# Recognition of an ASCH domain by a helical minibinder

The target was an ASCH domain-containing protein from Katanobacteria, possibly a single domain of the full protein.

Target sequence: MEVLIMAPEHKAGIQGINGKVGTKKVTIRNRHRPQFRVDDMIRIVSSDDSWGCATILTSVEFYTYATIPEKDFVDDGFISREDMISGMKKYYPQIEPTSEVTVLRWGRIFMSWAKR

Its binding site lay mostly on β-strands, where M41, A54, I56, F110, M111 and W113 offered nonpolar surface beside D39, R43 and S112. Loops supplied M1, R108 and R116. The binder, 70 residues long, met this site with helices 1 and 3.

Starting binder: NEKEEEVERIMEIQARVTLMLDSPDALEHREEIEEKLEELRERVKSVPEYKEEVEKFIKTVEDELKEKAQ

All structures and binding outcomes described here were computed, and none came from an experiment. Each mutant was made from, and compared with, the best design so far, called the reference.

## The strand face around F110 and M111

For E53P, the predicted result was weaker binding. The binder's E53, in helix 3, had rested against target M111 and hydrogen-bonded to the backbone of S112. Proline only grazed these residues, and its tendency to distort helices may have added to the cost.

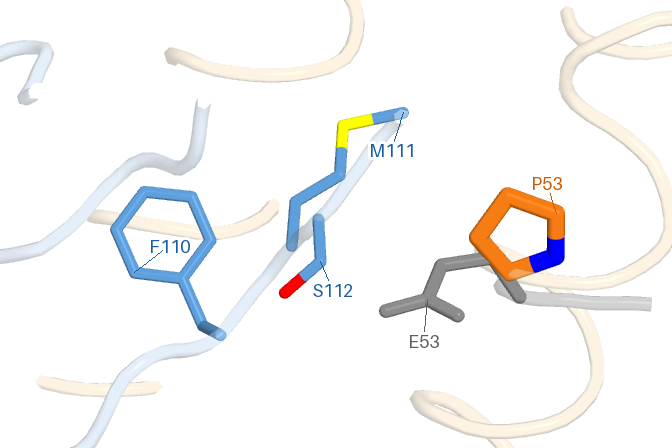
E53P beside target F110, M111 and S112, with the old side chain gray, the new one orange and target residues blue. Here and below, any dashes link polar atoms that lie close in one sampled model; only those that persist from model to model count as bonds in the text.

The M11Y+L21M mutant was predicted to lose much of its affinity. In helix 1, M11 had nestled among target M41, R43, A54, M111 and W113, while L21 only brushed R108. The mutant could not be placed reliably on the target. A rigid tyrosine ring may have fitted poorly where flexible methionine had lain, but neither change was tested alone.

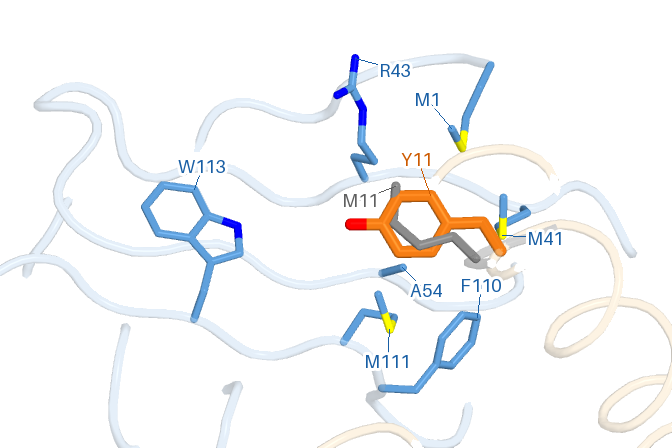
M11Y among target M41, R43, A54, M111 and W113.

Against the reference, Q14W+L19V ranked far lower for predicted binding. In helix 1, Q14 had hydrogen-bonded to the backbone of target F110 and touched F110 and M111, while L19 lay against D39 and I56. No dependable complex emerged. Tryptophan's bulk, valine's shorter reach or both could have been responsible.

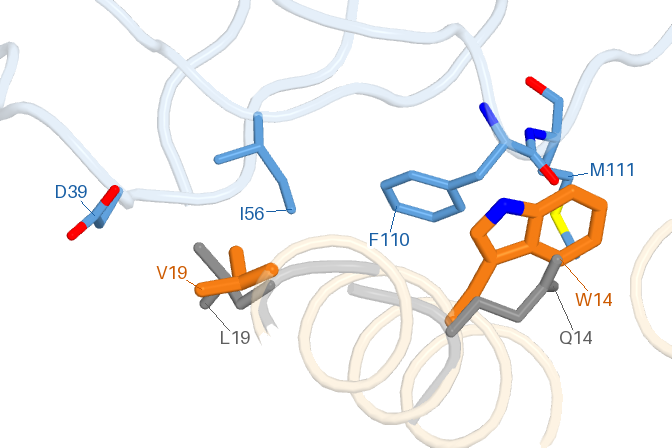
Q14W+L19V laid onto the earlier design's pose, with target D39, I56, F110 and M111.

With F57R, modelled binding deteriorated. The binder's F57, in helix 3, had leaned on target F110. Arginine gave up that aromatic contact and brought a positive charge close to target R108, probably an unfavorable exchange on both counts. Binder E53 gained a hydrogen bond to S112, while Q14 lost its bond to the F110 backbone.

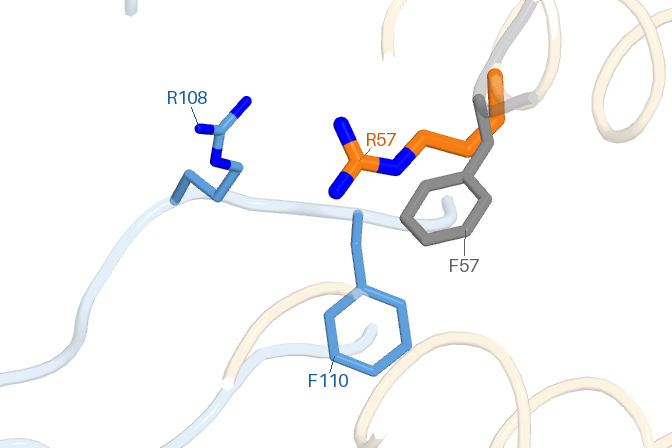
F57R near target R108 and F110.

The L19F+F57Q mutant was expected to bind far more weakly. It altered both the leucine that met target D39 and I56 and the ring that met F110, and its position on the target became uncertain. Crowding at 19 and lost nonpolar contact at 57 were both plausible causes.

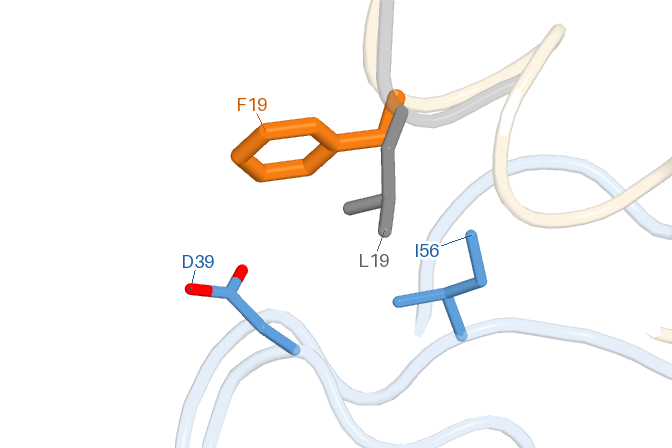
L19F beside target D39 and I56.

Compared with the reference, Y50I ranked higher for predicted binding and was carried forward. The binder's Y50, in helix 3, had lain against target M111. The smaller isoleucine made only glancing contact there, and E53 lost its hydrogen bond to the S112 backbone. The contacts did not explain the gain, though they suggested that this bond was dispensable.

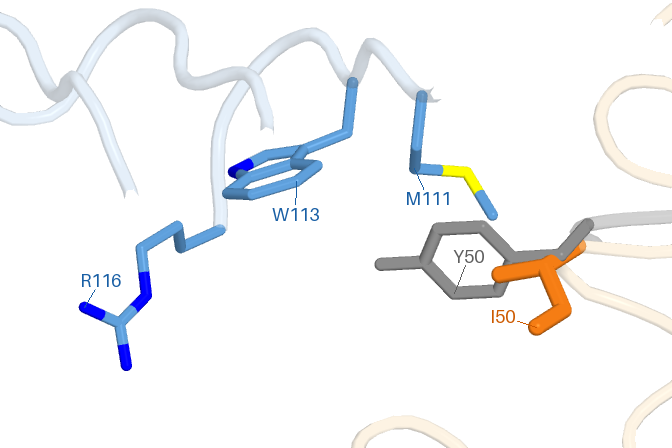
Y50I near target M111, W113 and R116.

## Helix 3 and the margins of the site

For E64N, the prediction was a large loss of binding. The binder's E64, in helix 3, had formed a salt bridge with target R108, and with the shorter, neutral asparagine no reliable binding mode was found. This single change suggested that the interface depended on a negative charge reaching that arginine.

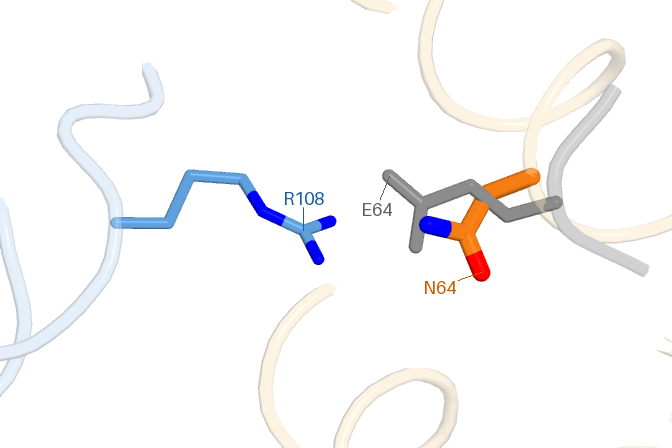
E64N near target R108.

The E53F mutant was also predicted to lose much of its affinity. In the reference, the binder's E53 now only skimmed target S112, yet phenylalanine left the complex poorly defined. So faint a contact could not account for the loss, although the site may have been too cramped or too exposed for an aromatic ring.

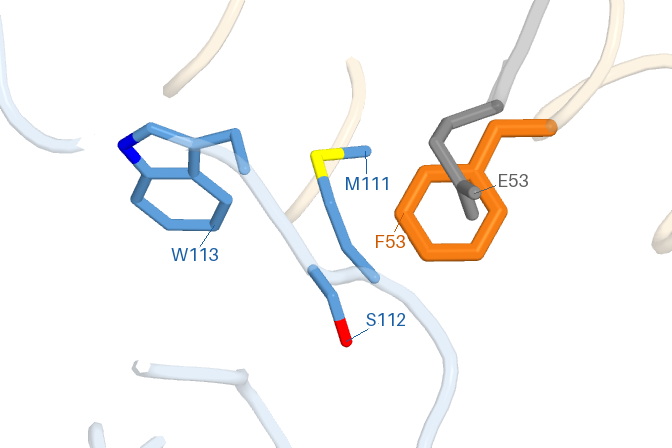
E53F beside target M111, S112 and W113.

Set against the reference, E12F+E64D ranked lower for computed binding. In helix 1, phenylalanine turned E12's slight touch on target M41 into a fuller contact, while D64 kept the salt bridge to R108. The shorter acid may have made a poorer bridge, or the ring may have carried a cost of its own, but the pair could not separate these effects.

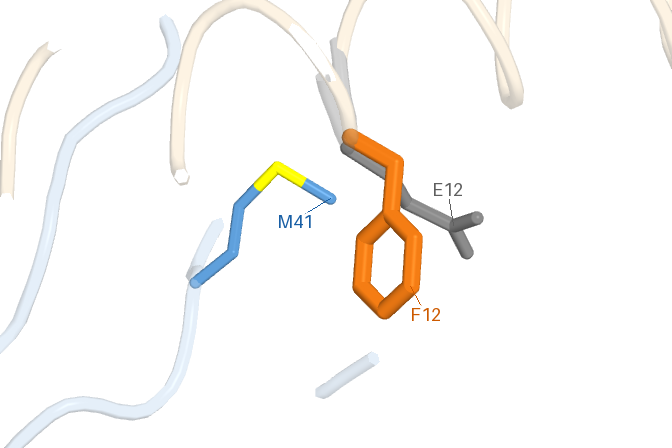
E12F beside target M41.

With A69S, predicted binding held about steady, and the reference was retained. Neither alanine nor serine, at the end of the binder's helix 3, made lasting contact with the target, which probably explained why the added hydroxyl mattered so little.

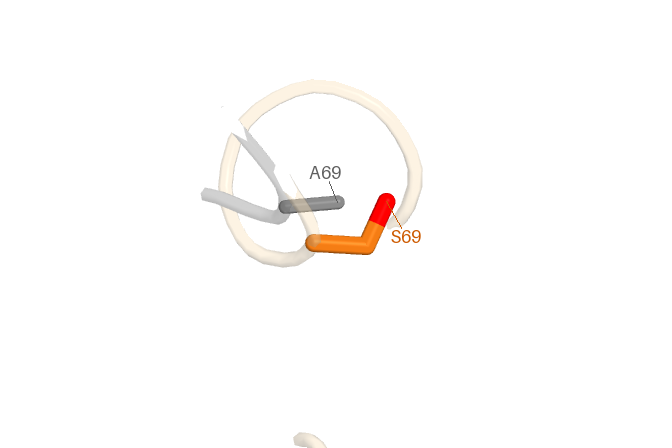
A69S, with no target residue close enough to be drawn.

## Helix 1 across the strands

The L19F mutant, now without a partner change, was expected to lose a great deal of affinity. The binder's leucine had fitted against target D39 and I56, whereas phenylalanine gave no credible complex. This change was thus sufficient for a loss like that of L19F+F57Q, perhaps because the space could not take a broad, flat ring.

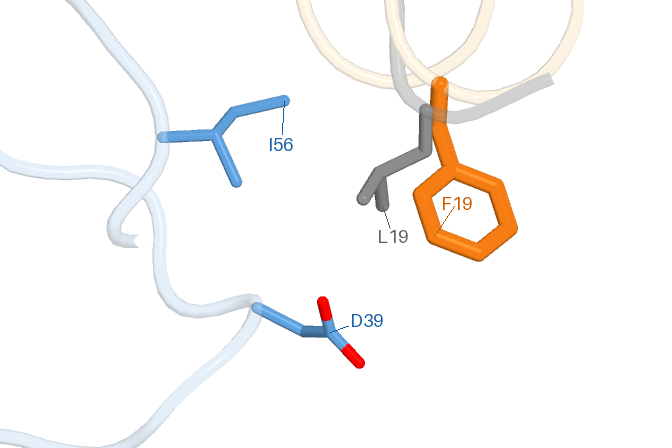
L19F beside target D39 and I56.

Relative to the reference, D22E ranked lower for predicted binding. The binder's D22, in helix 1, had formed a salt bridge with target R108. Glutamate kept the bridge and also lay against the arginine, so no lost contact explained the result. Its longer chain may have paid more in flexibility or strain to hold the same partner.

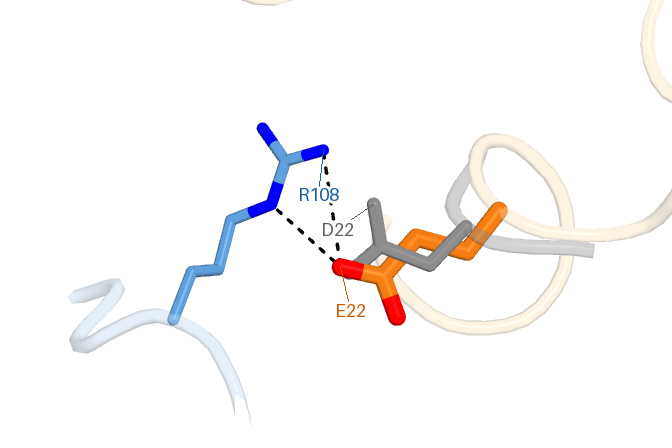
D22E beside target R108.

For V7I+L19Q, the computed outcome was weaker binding. Position 7, in helix 1, stayed clear of the target with either residue. Q19 still met target I56 but lost leucine's contact with D39, while binder M11 picked up a contact with R43. A polar amide beside nonpolar I56 was the likelier cause, though it was not tested alone.

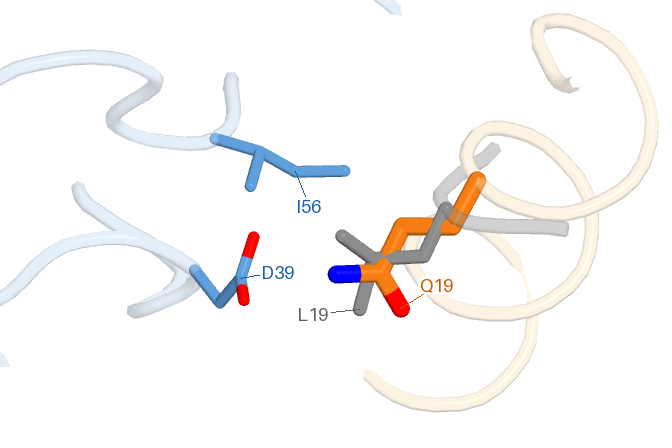
L19Q beside target D39 and I56.

The V7I+M11E mutant was predicted to gain affinity and became the reference. The binder's M11 had touched target M41, M111 and W113. Glutamate kept the M41 contact and formed salt bridges with R43 and R116. Binder I7 now grazed those arginines, and E4 also paired with R43. Charge complementarity offered a plausible explanation, but the gain belonged to the two changes together.

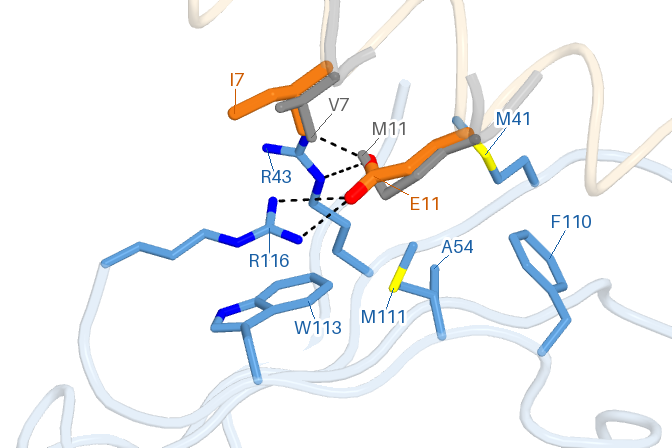
V7I+M11E among target M41, R43, M111, W113 and R116.

Judged against this reference, E11V+A15M ranked far lower for predicted binding. Valine removed the charge that had engaged target R43 and R116. Methionine enlarged the binder's A15, which had sat snugly against M41, I56 and F110. The complex could no longer be modelled with confidence, and either lost charge or crowding might have been the cause.

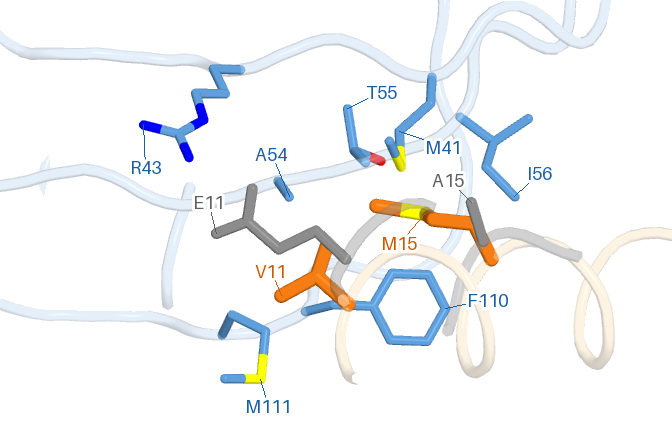
E11V+A15M near target M41, R43, I56 and F110.

## The surface between I56, R108 and M111

With A15F+D22S, modelled binding fell sharply. The changes put a large ring where the binder's alanine had met target M41, I56 and F110, and removed the acid that had paired with R108. No trustworthy arrangement was found. Both mutants that enlarged A15 had fared badly, consistent with a tight space, but each had also removed a salt-bridging acid.

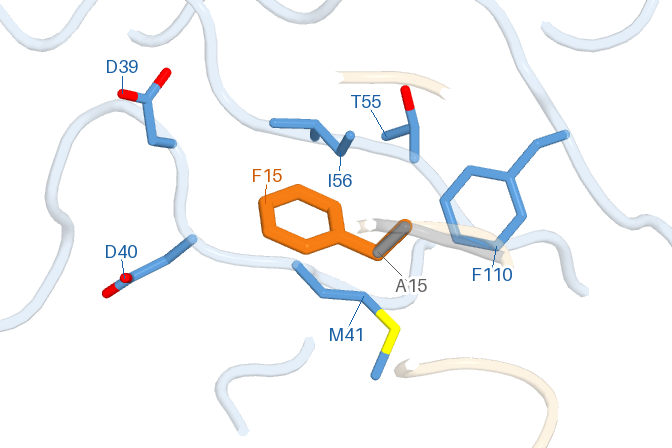
A15F laid onto the earlier design's pose, near target M41, I56 and F110.

The T18V mutant was expected to bind more tightly and became the reference. The binder's T18, in helix 1, had touched target I56 and R108. Valine, similar in shape but with a methyl in place of the hydroxyl, kept these contacts and added F110. It probably suited the nonpolar surroundings better, and the gain came despite the loss of binder E4's salt bridge to R43.

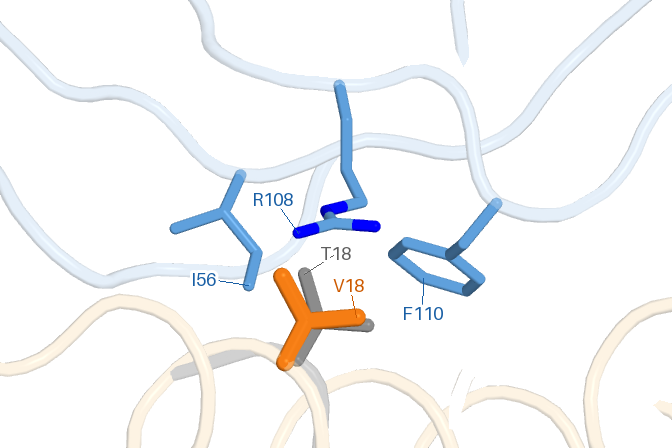
T18V among target I56, R108 and F110.

Beside the reference, Q14M ranked about equal for predicted binding and was not carried forward. The binder's Q14 had touched target F110 and hydrogen-bonded to its backbone. Methionine gave up the bond but lay against both F110 and M111, so nonpolar contact apparently made up the difference.

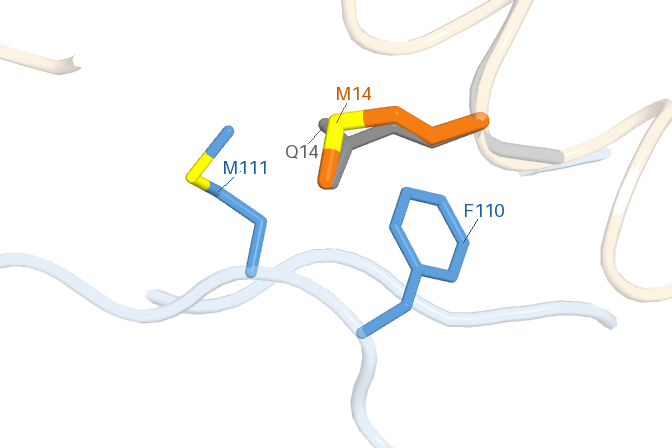
Q14M beside target F110 and M111.

For L21I+E53R, the prediction was much weaker binding. The binder's L21 had only brushed target R108, while E53 now rested against M111. The mutant found no well-defined position. An added positive charge might have been unwelcome at this arginine-rich site, but the change at 21 could also have contributed.

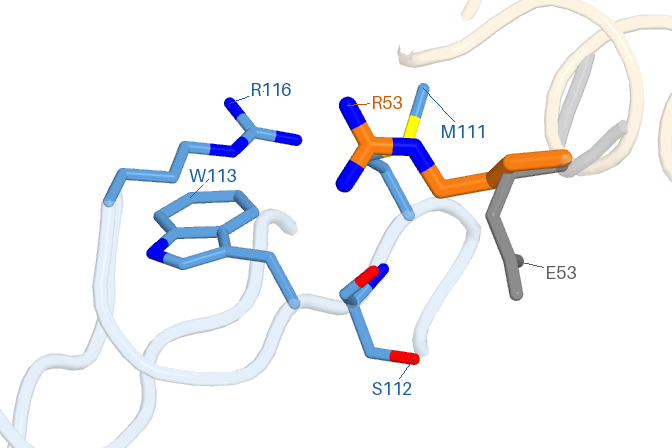
E53R laid onto the earlier design's pose, near target M111, S112, W113 and R116.

## What the target wanted from a binder

The best design carried V7I+M11E+T18V+Y50I. It ranked far above the start for predicted binding, and its interface was modelled with confidence.

Final binder: NEKEEEIERIEEIQARVVLMLDSPDALEHREEIEEKLEELRERVKSVPEIKEEVEKFIKTVEDELKEKAQ

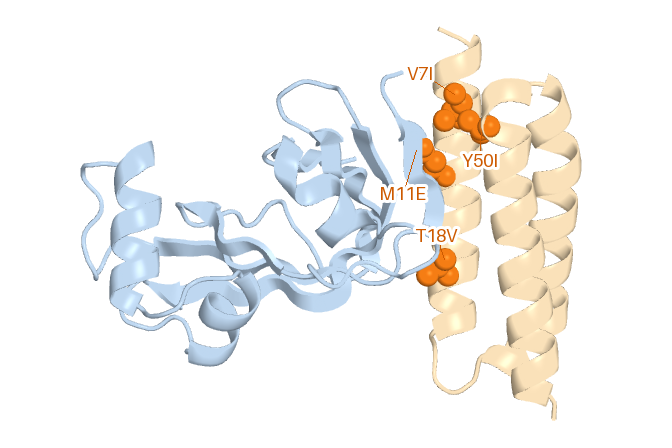
The whole final complex, with the target pale blue, the binder pale orange and side chains that differ from the start as orange spheres.

The predictions favored a closely fitted nonpolar center. Binder A15, V18, L19 and F57 together covered target M41, I56 and F110, with valine preferred to threonine at 18 and leucine outranking every mutant at 19. Position 14 accepted glutamine or methionine against F110. Beside target M111, isoleucine was preferred to tyrosine at 50, and glutamate remained the best residue tried at 53.

Around that center, the predictions favored acids facing the target's arginines: D22 and E64 for R108, and E11, introduced with I7, for R43 and R116. Length mattered as well as charge, since aspartate outranked glutamate at 22.

The computed results argued against an aromatic ring at 19, proline or phenylalanine at 53, arginine at 57 and neutral asparagine at 64. Less certainly, because the changes came in pairs, they also discouraged bulky rings at 11 and 14 and larger side chains at 15.